User: The target is a desulfoferrodoxin ferrous iron-binding domain-containing protein from Chromatiaceae, and the binder is an antibody Fv.

Target: MLGALAAVTRVLPVAAQSVVMIGGPMAGSVFFTRDDPGLWASEIDRHLPEIKTEAAPGSTTSVSIRTPHPMDGFKHYILKHKLLDARFRLLSQKTFNPERDQPFSRHVLPAGYRGPVYAVSICNLHDTWIEGVMIEGDGLSPAR

Starting design: VH: QVQLLESGAELARPGASVKLSCKASGYTFTKDAMQWVRQRPGQGLEWIGAIIPGSGYTRYSQKFKGKATLTADTSSSTASMQLSSLASEDSAVYYCAREEFPVDYWGQGTSVTVSS VL: DIQMTQSPSSLSASLGGKVTITCKANQDIDDDLAWYQHKPGKGPRLLIYYADTLASGISSRFSGSGSGRDYSFSISNLEPEDAATYYCLQTYSKLSTFGGGTKLEIK

In silico complex, binder last:
């Protein structure tokens, strides 16, 4: 499983999703993506996590996740963000209190990290959404 | 290029209402929250509230609940704030600002003067 | 609501010098803090966000630091155009809050 996924993510070109296509038989039913929104096709704009990467002090890379979704109490909200590494292991997460929190989280990658990362955004009513990006740039620690 | 074009100066009588507008361009209007901020003469910046234009979801500072009403028209990419029951303390410069991840782009401000 | 205590309320400094401004939150805000420059007749300008990240196009003479509840902002090698009022803003909660502001004069 893991080797096949890694091979898929490294090569794909400007159609953009090549960096981080998350496909397979579970997309569109167990989790939801830009290309496989399943029954939630009308909900993509409010649930697909948006990812921004930036160089941070100390030669680290930060990954910010935003879900453009209302947070008006516990009836309908984003309950959690997760950041996963290339092997889908948990790097970092944030659990939200919808009475006070915005659905935004910032995560700092391990020094020198390269490769795909996956942002997971979980809505209490509209299931789990995943988007991915490739980390290529200034994620390396300073040379010694 | 992100631009926020705010409406012109307003003169109003106490008890009246005014509606300020902020026309946005250069980004996806429906997803990024539009913030509203005021500065009274000689005072600091005060956060009023924000709207997510696509959903219409609003947030208000407790101080401005009942005073300010935020709306957005996605067809014209225009956010608006209505200020009701104006009093002299509502005389201020009012800013709109876009929040992508930080609040990063600001309008030039709209002056509101409430005079008896 | 999160309260932001900004100090000092005003200061005066010489060209080429350095100044430091602080903001303290009444709770942990997880580095969701930005610093703005505001000059009369203009909209505020973003300088620093996430406590320590320079905004695009902003001089490295500006810097930010801090964590938890305690945050600092500094301007080094002061220039005449640095005369302005500076504000911190927390966006950790869905109800954002400004600090009280710091008026900087260059003498």
């Amino acid at each position: 499983m893991l080797g096949a996924l890694a091979a898929v993510t490294r090569v794909l070109p400007v159609a953009a999703q090549s960096v981080v296509m998350i496909g397979g038989p579970m997309a569109g039913s167990v989790f939801f993506t830009r290309d496989d929104p399943g029954l939630w096709a009308s909900e993509i704009d409010r649930h697909l996590p948006e990812i921004k990467t930036e160089a941070a002090p100390g030669s680290t890379t930060s990954v910010s996740i935003r879900t453009p979704h209302p947070m008006d109490g516990f009836k309908h909200y984003i309950l959690k963000h997760k950041l996963l590494d290339a092997r889908f292991r948990l790097l970092s997460q944030k659990t939200f209190n919808p009475e006070r929190d915005q659905p935004f989280s910032r995560h700092v990658l391990p020094a020198g990290y390269r490769g795909p990362v996956y942002a997971v955004s979980i809505c209490n009513l509209h299931d789990t959404w995943i988007e991915g990006v490739m980390i290529e740039g200034d994620g390396l620690s300073p040379a010694r | 290029q992100v631009q926020l074009l705010e409406s012109g100066a307003e003169l109003a009588r106490p008890g009246a209402s005014v509606k300020l507008s902020c026309k946005a361009s250069g980004y996806t209007f429906t997803k990024d929250a539009m913030q509203w901020v005021r500065q009274r003469p000689g005072q600091g910046l005060e956060w009023i509230g924000a709207i997510i234009p696509g959903s219409g979801y609003t947030r208000y500072s407790q101080k401005f609940k009942g005073k300010a009403t935020l709306t957005a028209d996605t067809s014209s990419s225009t956010a608006s704030m209505q200020l009701s029951s104006l009093a002299s303390e509502d005389s201020a410069v009012y800013y709109c600002a876009r929040e992508e991840f930080p609040v990063d782009y600001w309008g030039q401000g709209t002056s509101v003067t409430v005079s008896s | 609501d999160i309260q932001m205590t900004q100090s000092p309320s005003s200061l005066s400094a010489s060209l080429g010098g350095k100044v430091t401004i602080t903001c303290k939150a009444n709770q942990d805000i997880d580095d969701d803090l930005a610093w703005y420059q505001h000059k009369p007749g203009k909209g505020p300008r973003l300088l620093i966000y996430y406590a320590d990240t320079l905004a695009s196009g902003i001089s490295s003479r500006f810097s930010g630091s801090g964590s938890g509840r305690d945050y600092s902002f500094s301007i080094s090698n002061l220039e005449p155009e640095d005369a302005a009022t500076y504000y911190c803003l927390q966006t950790y909660s869905k109800l954002s809050t400004f600090g009280g502001g710091t008026k900087l004069e260059i003498k």

How does it sit?

Advisor: Heavy chain (HC) F101 and light chain (LC) Y50 rest on the target's strands. HC K31 and D32 pair with opposite charges, while HC Y57 and LC K94 lie against target loops. Numbering runs sequentially along each chain. Every structure and binding effect here is computed by a predictive model, not measured.

User: With that design as the reference, what does HC S55->A + HC F101->W do?

Advisor: S55 touches target R46, and F101 lies against target K52, S64, R66 and F104. Predicted binding is essentially unchanged. A55 only grazes the target, while W101 adds target E50 and I65, suggesting room for a larger ring. The reference stays.

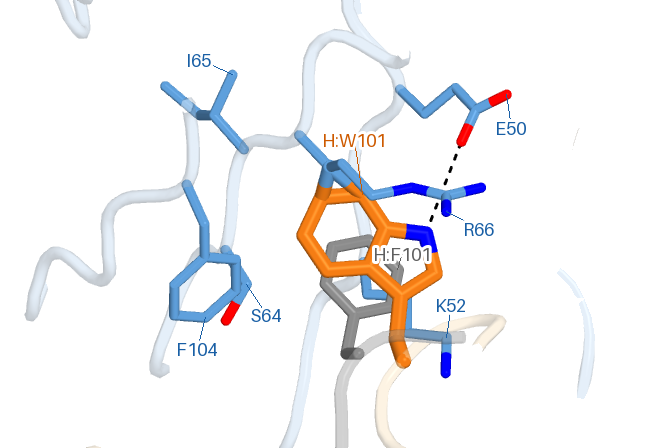
HC F101->W near target K52, R66 and F104, with the old side chain gray, the new orange and the target blue. In every panel, a dashed line is a polar contact in that particular model; some don't hold up in repeat predictions, and the text doesn't count them.

User: And HC F101->K + LC S93->R?

Advisor: F101 covers that strand patch, and S93 brushes target R100 and Q102. Predicted affinity falls sharply, with no reliable pose. Both changes put positive charge near target arginines, so either could be responsible.

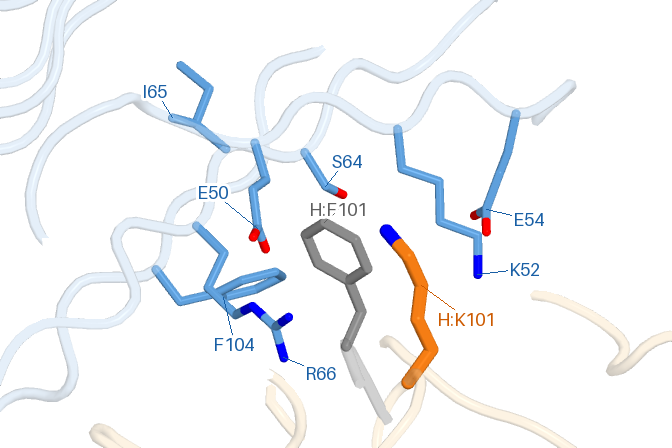
HC F101->K overlaid on the reference pose, near target K52, R66 and F104.

User: What about LC Y50->S?

Advisor: Y50 hydrogen-bonds to target S64 and leans on target F104 and R106. The mutant is predicted to bind far worse and has no dependable placement. Serine keeps a hydroxyl but probably lacks the ring's reach and packing surface.

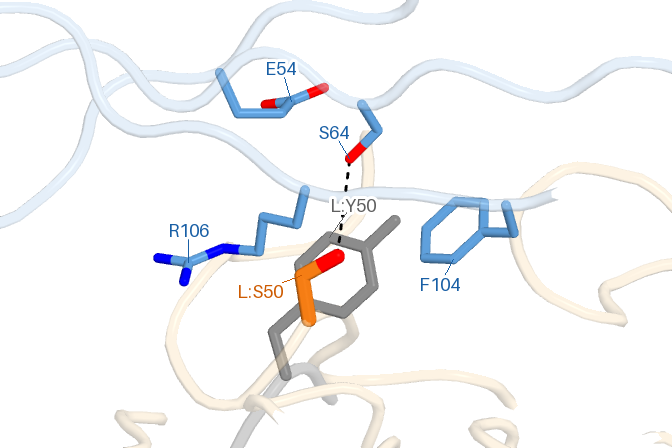
LC Y50->S near target S64, F104 and R106.

User: HC K31->S?

Advisor: K31 forms salt bridges with target D45 and E50. Predicted binding is greatly reduced, and the pose becomes uncertain. A short, neutral side chain presumably cannot hold this acidic pair.

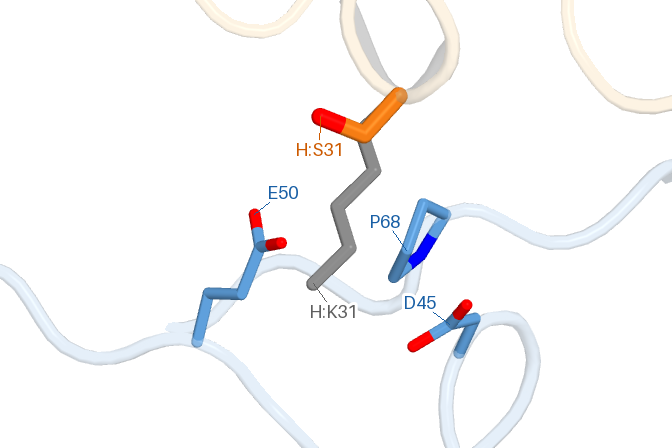
HC K31->S overlaid on the reference pose, near target D45 and E50.

User: And its neighbor, HC D32->S?

Advisor: D32 makes a salt bridge with target R66. Predicted affinity is much lower, with no convincing pose. That charge pair likely helps position the antibody.

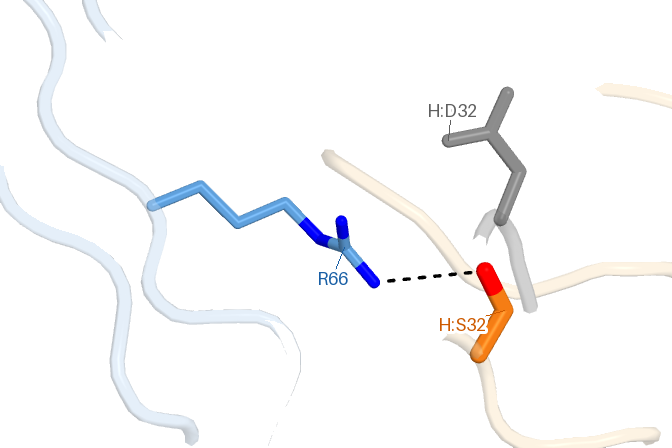
HC D32->S near target R66.

User: How does LC D30->S fare?

Advisor: D30 has no steady target contact. Predicted affinity falls steeply, and no clear pose emerges. Contacts don't explain this, though attraction to nearby target K94 might matter.

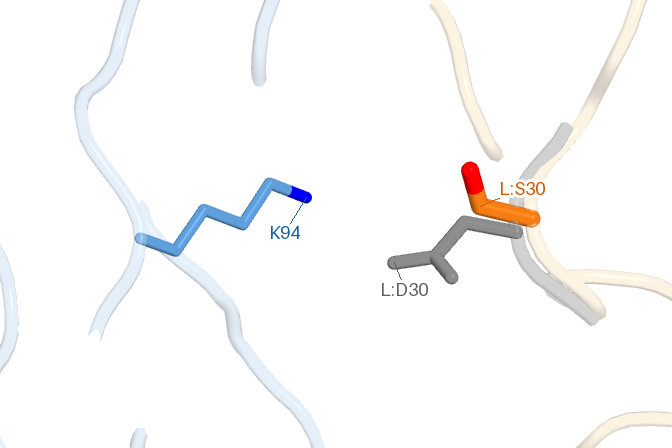
LC D30->S near target K94.

User: LC Y92->K?

Advisor: Y92 skims target K94, R100, D101 and Q102. This mutant is predicted to bind better and becomes the reference. The lysine forms a salt bridge with target D101, which may outweigh repulsion from target K94.

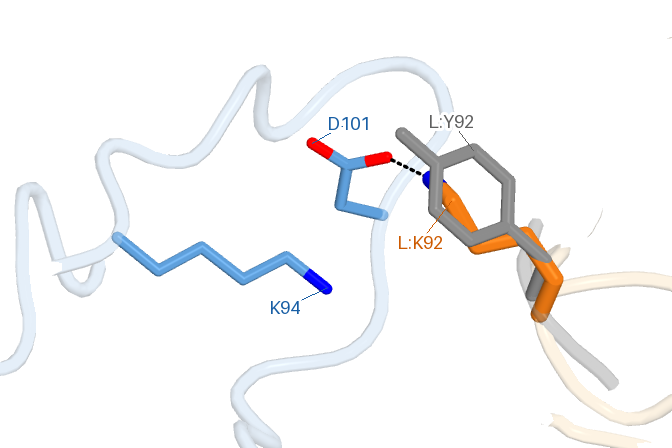
LC Y92->K near target K94 and D101.

User: What happens with HC E99->L + LC K92->R?

Advisor: E99 hydrogen-bonds through its backbone to target R66, and K92 pairs with target D101. Predicted binding is heavily reduced, without a trustworthy pose. Losing an acid near target R66 or fitting a bulkier arginine could each be costly.

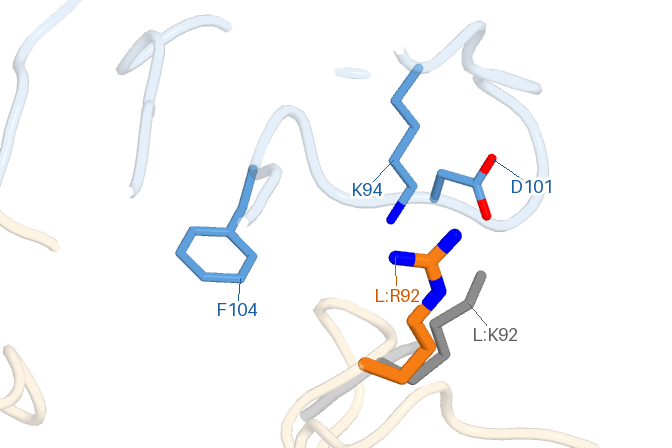
LC K92->R overlaid on the reference pose, near target K94, D101 and F104.

User: HC Y57->R + LC Y49->T?

Advisor: Y57 lies along target P70, M71 and D72, while Y49 touches and hydrogen-bonds to target E54. The pair is predicted to bind much worse, leaving the pose unresolved. Lost aromatic packing is plausible, but the two effects cannot be separated.

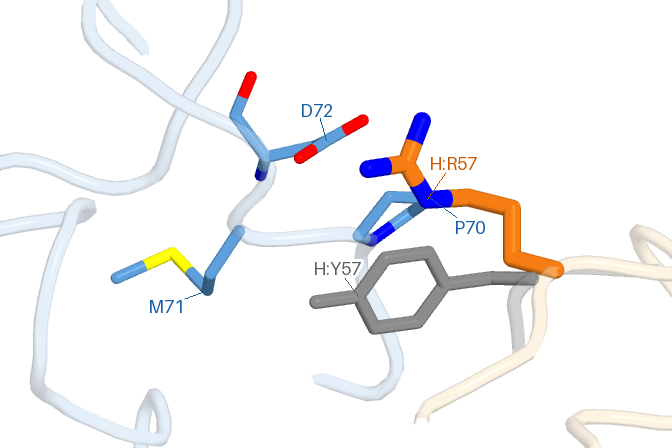
HC Y57->R overlaid on the reference pose, near target P70, M71 and D72.

User: What does HC E100->H do?

Advisor: In the reference, E100 makes a backbone hydrogen bond to target R66. Predicted affinity rises, so this change is carried forward. H100 only grazes target K52 and R66, leaving the gain unexplained by its contacts.

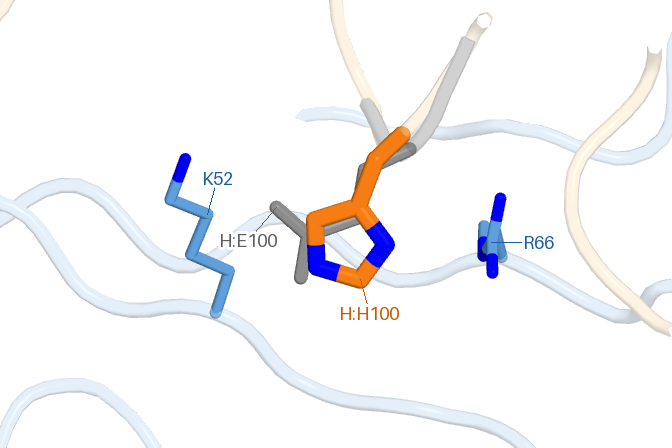
HC E100->H near target K52 and R66.

User: And HC H100->K + HC F101->K?

Advisor: H100 has those faint contacts, and F101 now spans target E50, I51, K52, S64, R66 and F104. Predicted affinity is far lower, with no settled pose. The ring is gone, and two lysines probably sit poorly beside target K52 and R66.

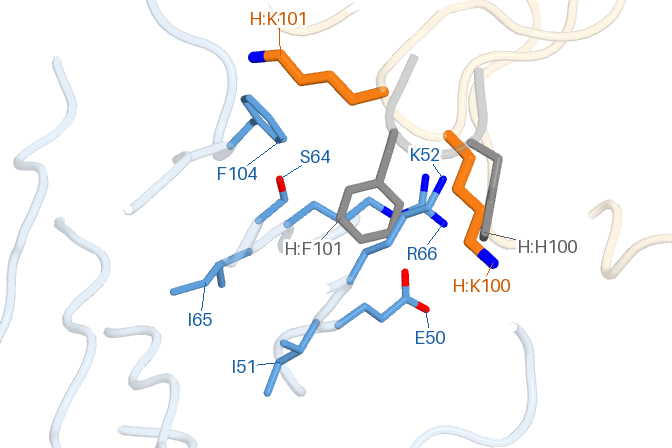
HC H100->K + HC F101->K overlaid on the reference pose, near target K52, R66 and F104.

User: HC I52->Q?

Advisor: I52 lightly touches target P68 and H69. Predicted binding is reduced. Glutamine touches them just as lightly, but HC K31 loses its salt bridge to target D45 and its contact with target P68. Isoleucine may help position neighboring residues.

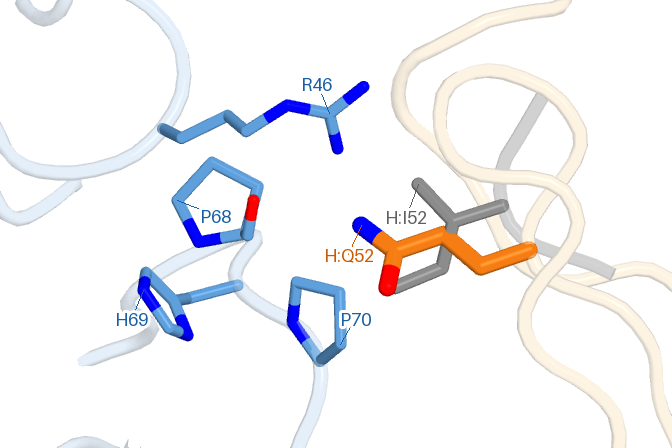
HC I52->Q near target P68 and H69.

User: How about LC A55->E + LC S93->I?

Advisor: A55 makes no lasting target contact, and S93 brushes target R100 and Q102. Predicted binding is improved, making this the reference. I93 settles against target R100, E55 has no steady partner, and LC K92 loses its bridge to target D101. Isoleucine against arginine's hydrocarbon stretch may help, though neither change is isolated.

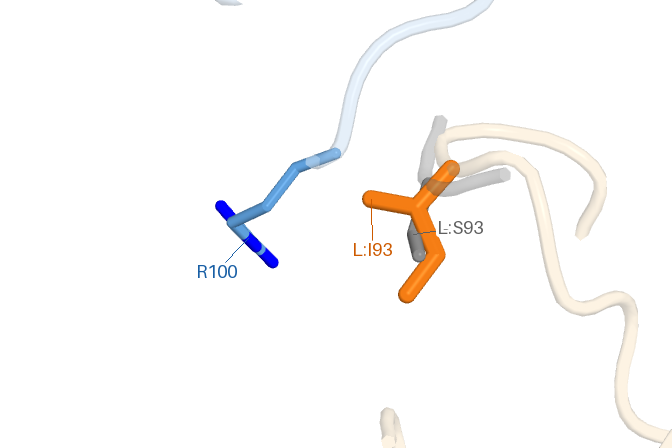
LC S93->I near target R100.

User: HC P102->H?

Advisor: P102 just reaches target K52. Predicted affinity holds about level, so the reference stays. Histidine makes similarly faint contact, and hydrogen bonds gained and lost elsewhere may cancel.

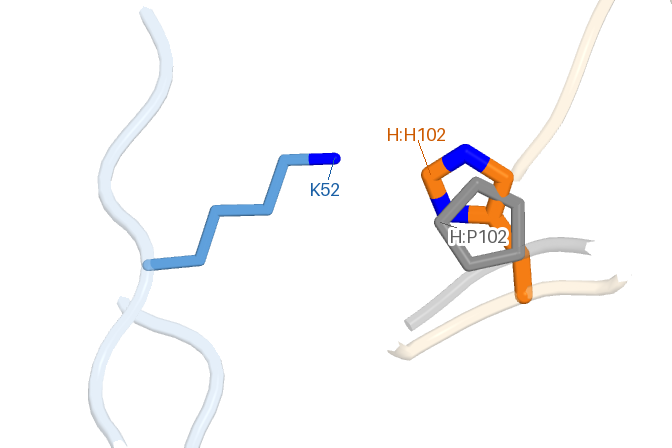
HC P102->H near target K52.

User: LC D32->V?

Advisor: This aspartate grazes target F104. The mutant is predicted to bind far worse. Valine does rest on target F104, but HC S55 loses target P70 and HC Y57 loses its packing on target M71. A subtle shift of the antibody may outweigh the contacts gained.

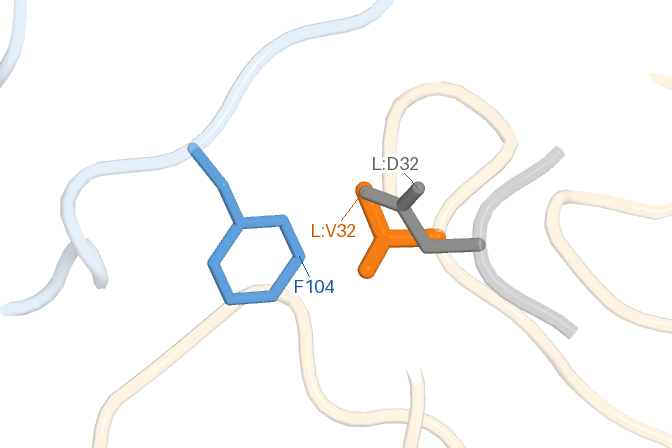
LC D32->V near target F104.

User: What of HC V103->I + LC T53->R?

Advisor: V103 has no regular target contact, while T53 rests on target E54. Predicted affinity drops markedly, and no credible pose appears. Arginine might be repelled by target R106, or isoleucine might disturb the HC loop.

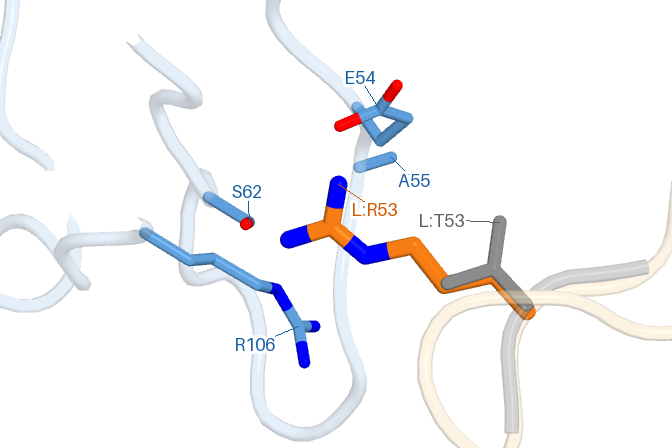
LC T53->R overlaid on the reference pose, near target E54 and R106.

User: And HC S55->G + HC F101->N?

Advisor: S55 now touches target P70, and F101 still covers the strands. Predicted binding is severely reduced, with the placement uncertain. Small, polar asparagine probably cannot replace the ring, though glycine may also loosen its loop.

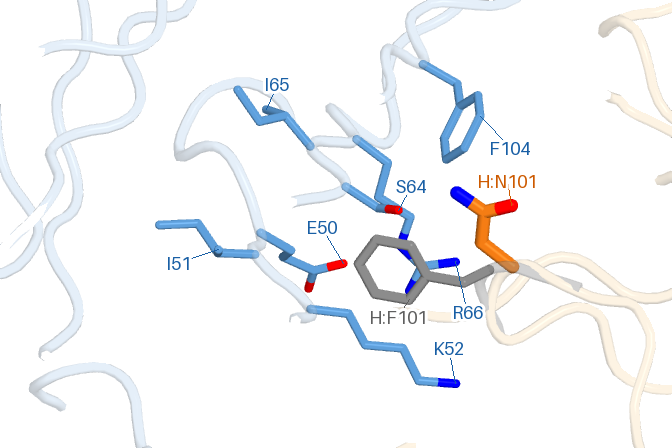
HC F101->N overlaid on the reference pose, near target K52, R66 and F104.

User: Which design comes out best, and what does this target want?

Advisor: The best carries HC E100->H + LC A55->E + LC Y92->K + LC S93->I. It has a confidently modelled interface and is predicted to bind far better than the start.

Final design: VH: QVQLLESGAELARPGASVKLSCKASGYTFTKDAMQWVRQRPGQGLEWIGAIIPGSGYTRYSQKFKGKATLTADTSSSTASMQLSSLASEDSAVYYCAREHFPVDYWGQGTSVTVSS VL: DIQMTQSPSSLSASLGGKVTITCKANQDIDDDLAWYQHKPGKGPRLLIYYADTLESGISSRFSGSGSGRDYSFSISNLEPEDAATYYCLQTKIKLSTFGGGTKLEIK

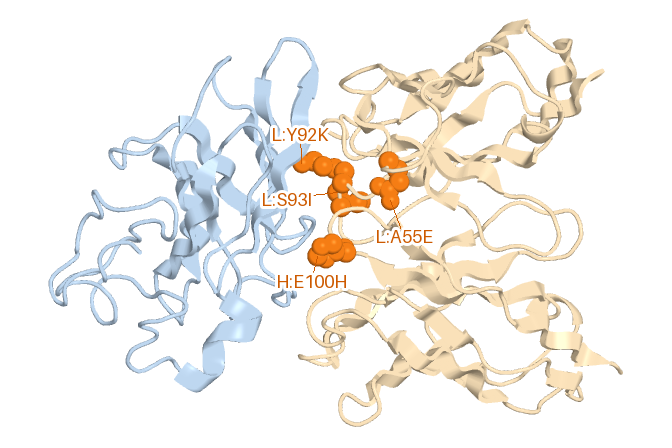
The final complex, with the target pale blue, the binder pale orange and changed side chains as orange spheres.

The predictions favor aromatic rings on the target's strands: tyrosine at LC 50 against target F104 and R106, and phenylalanine or perhaps tryptophan at HC 101, although that position never changes alone. They also favor matched charges, with HC K31 facing target D45 and E50, and HC D32 facing target R66. HC Y57 and LC K94 hold the target's loops in the model, and LC Y49 meets target E54.

Predicted gains come from lightly engaged positions: histidine at HC 100, lysine at LC 92, and isoleucine at LC 93 together with LC E55. The predictions argue against shrinking the rings or neutralizing the charge pairs. They also favor keeping HC I52, LC D30 and LC D32, which matter despite little direct contact.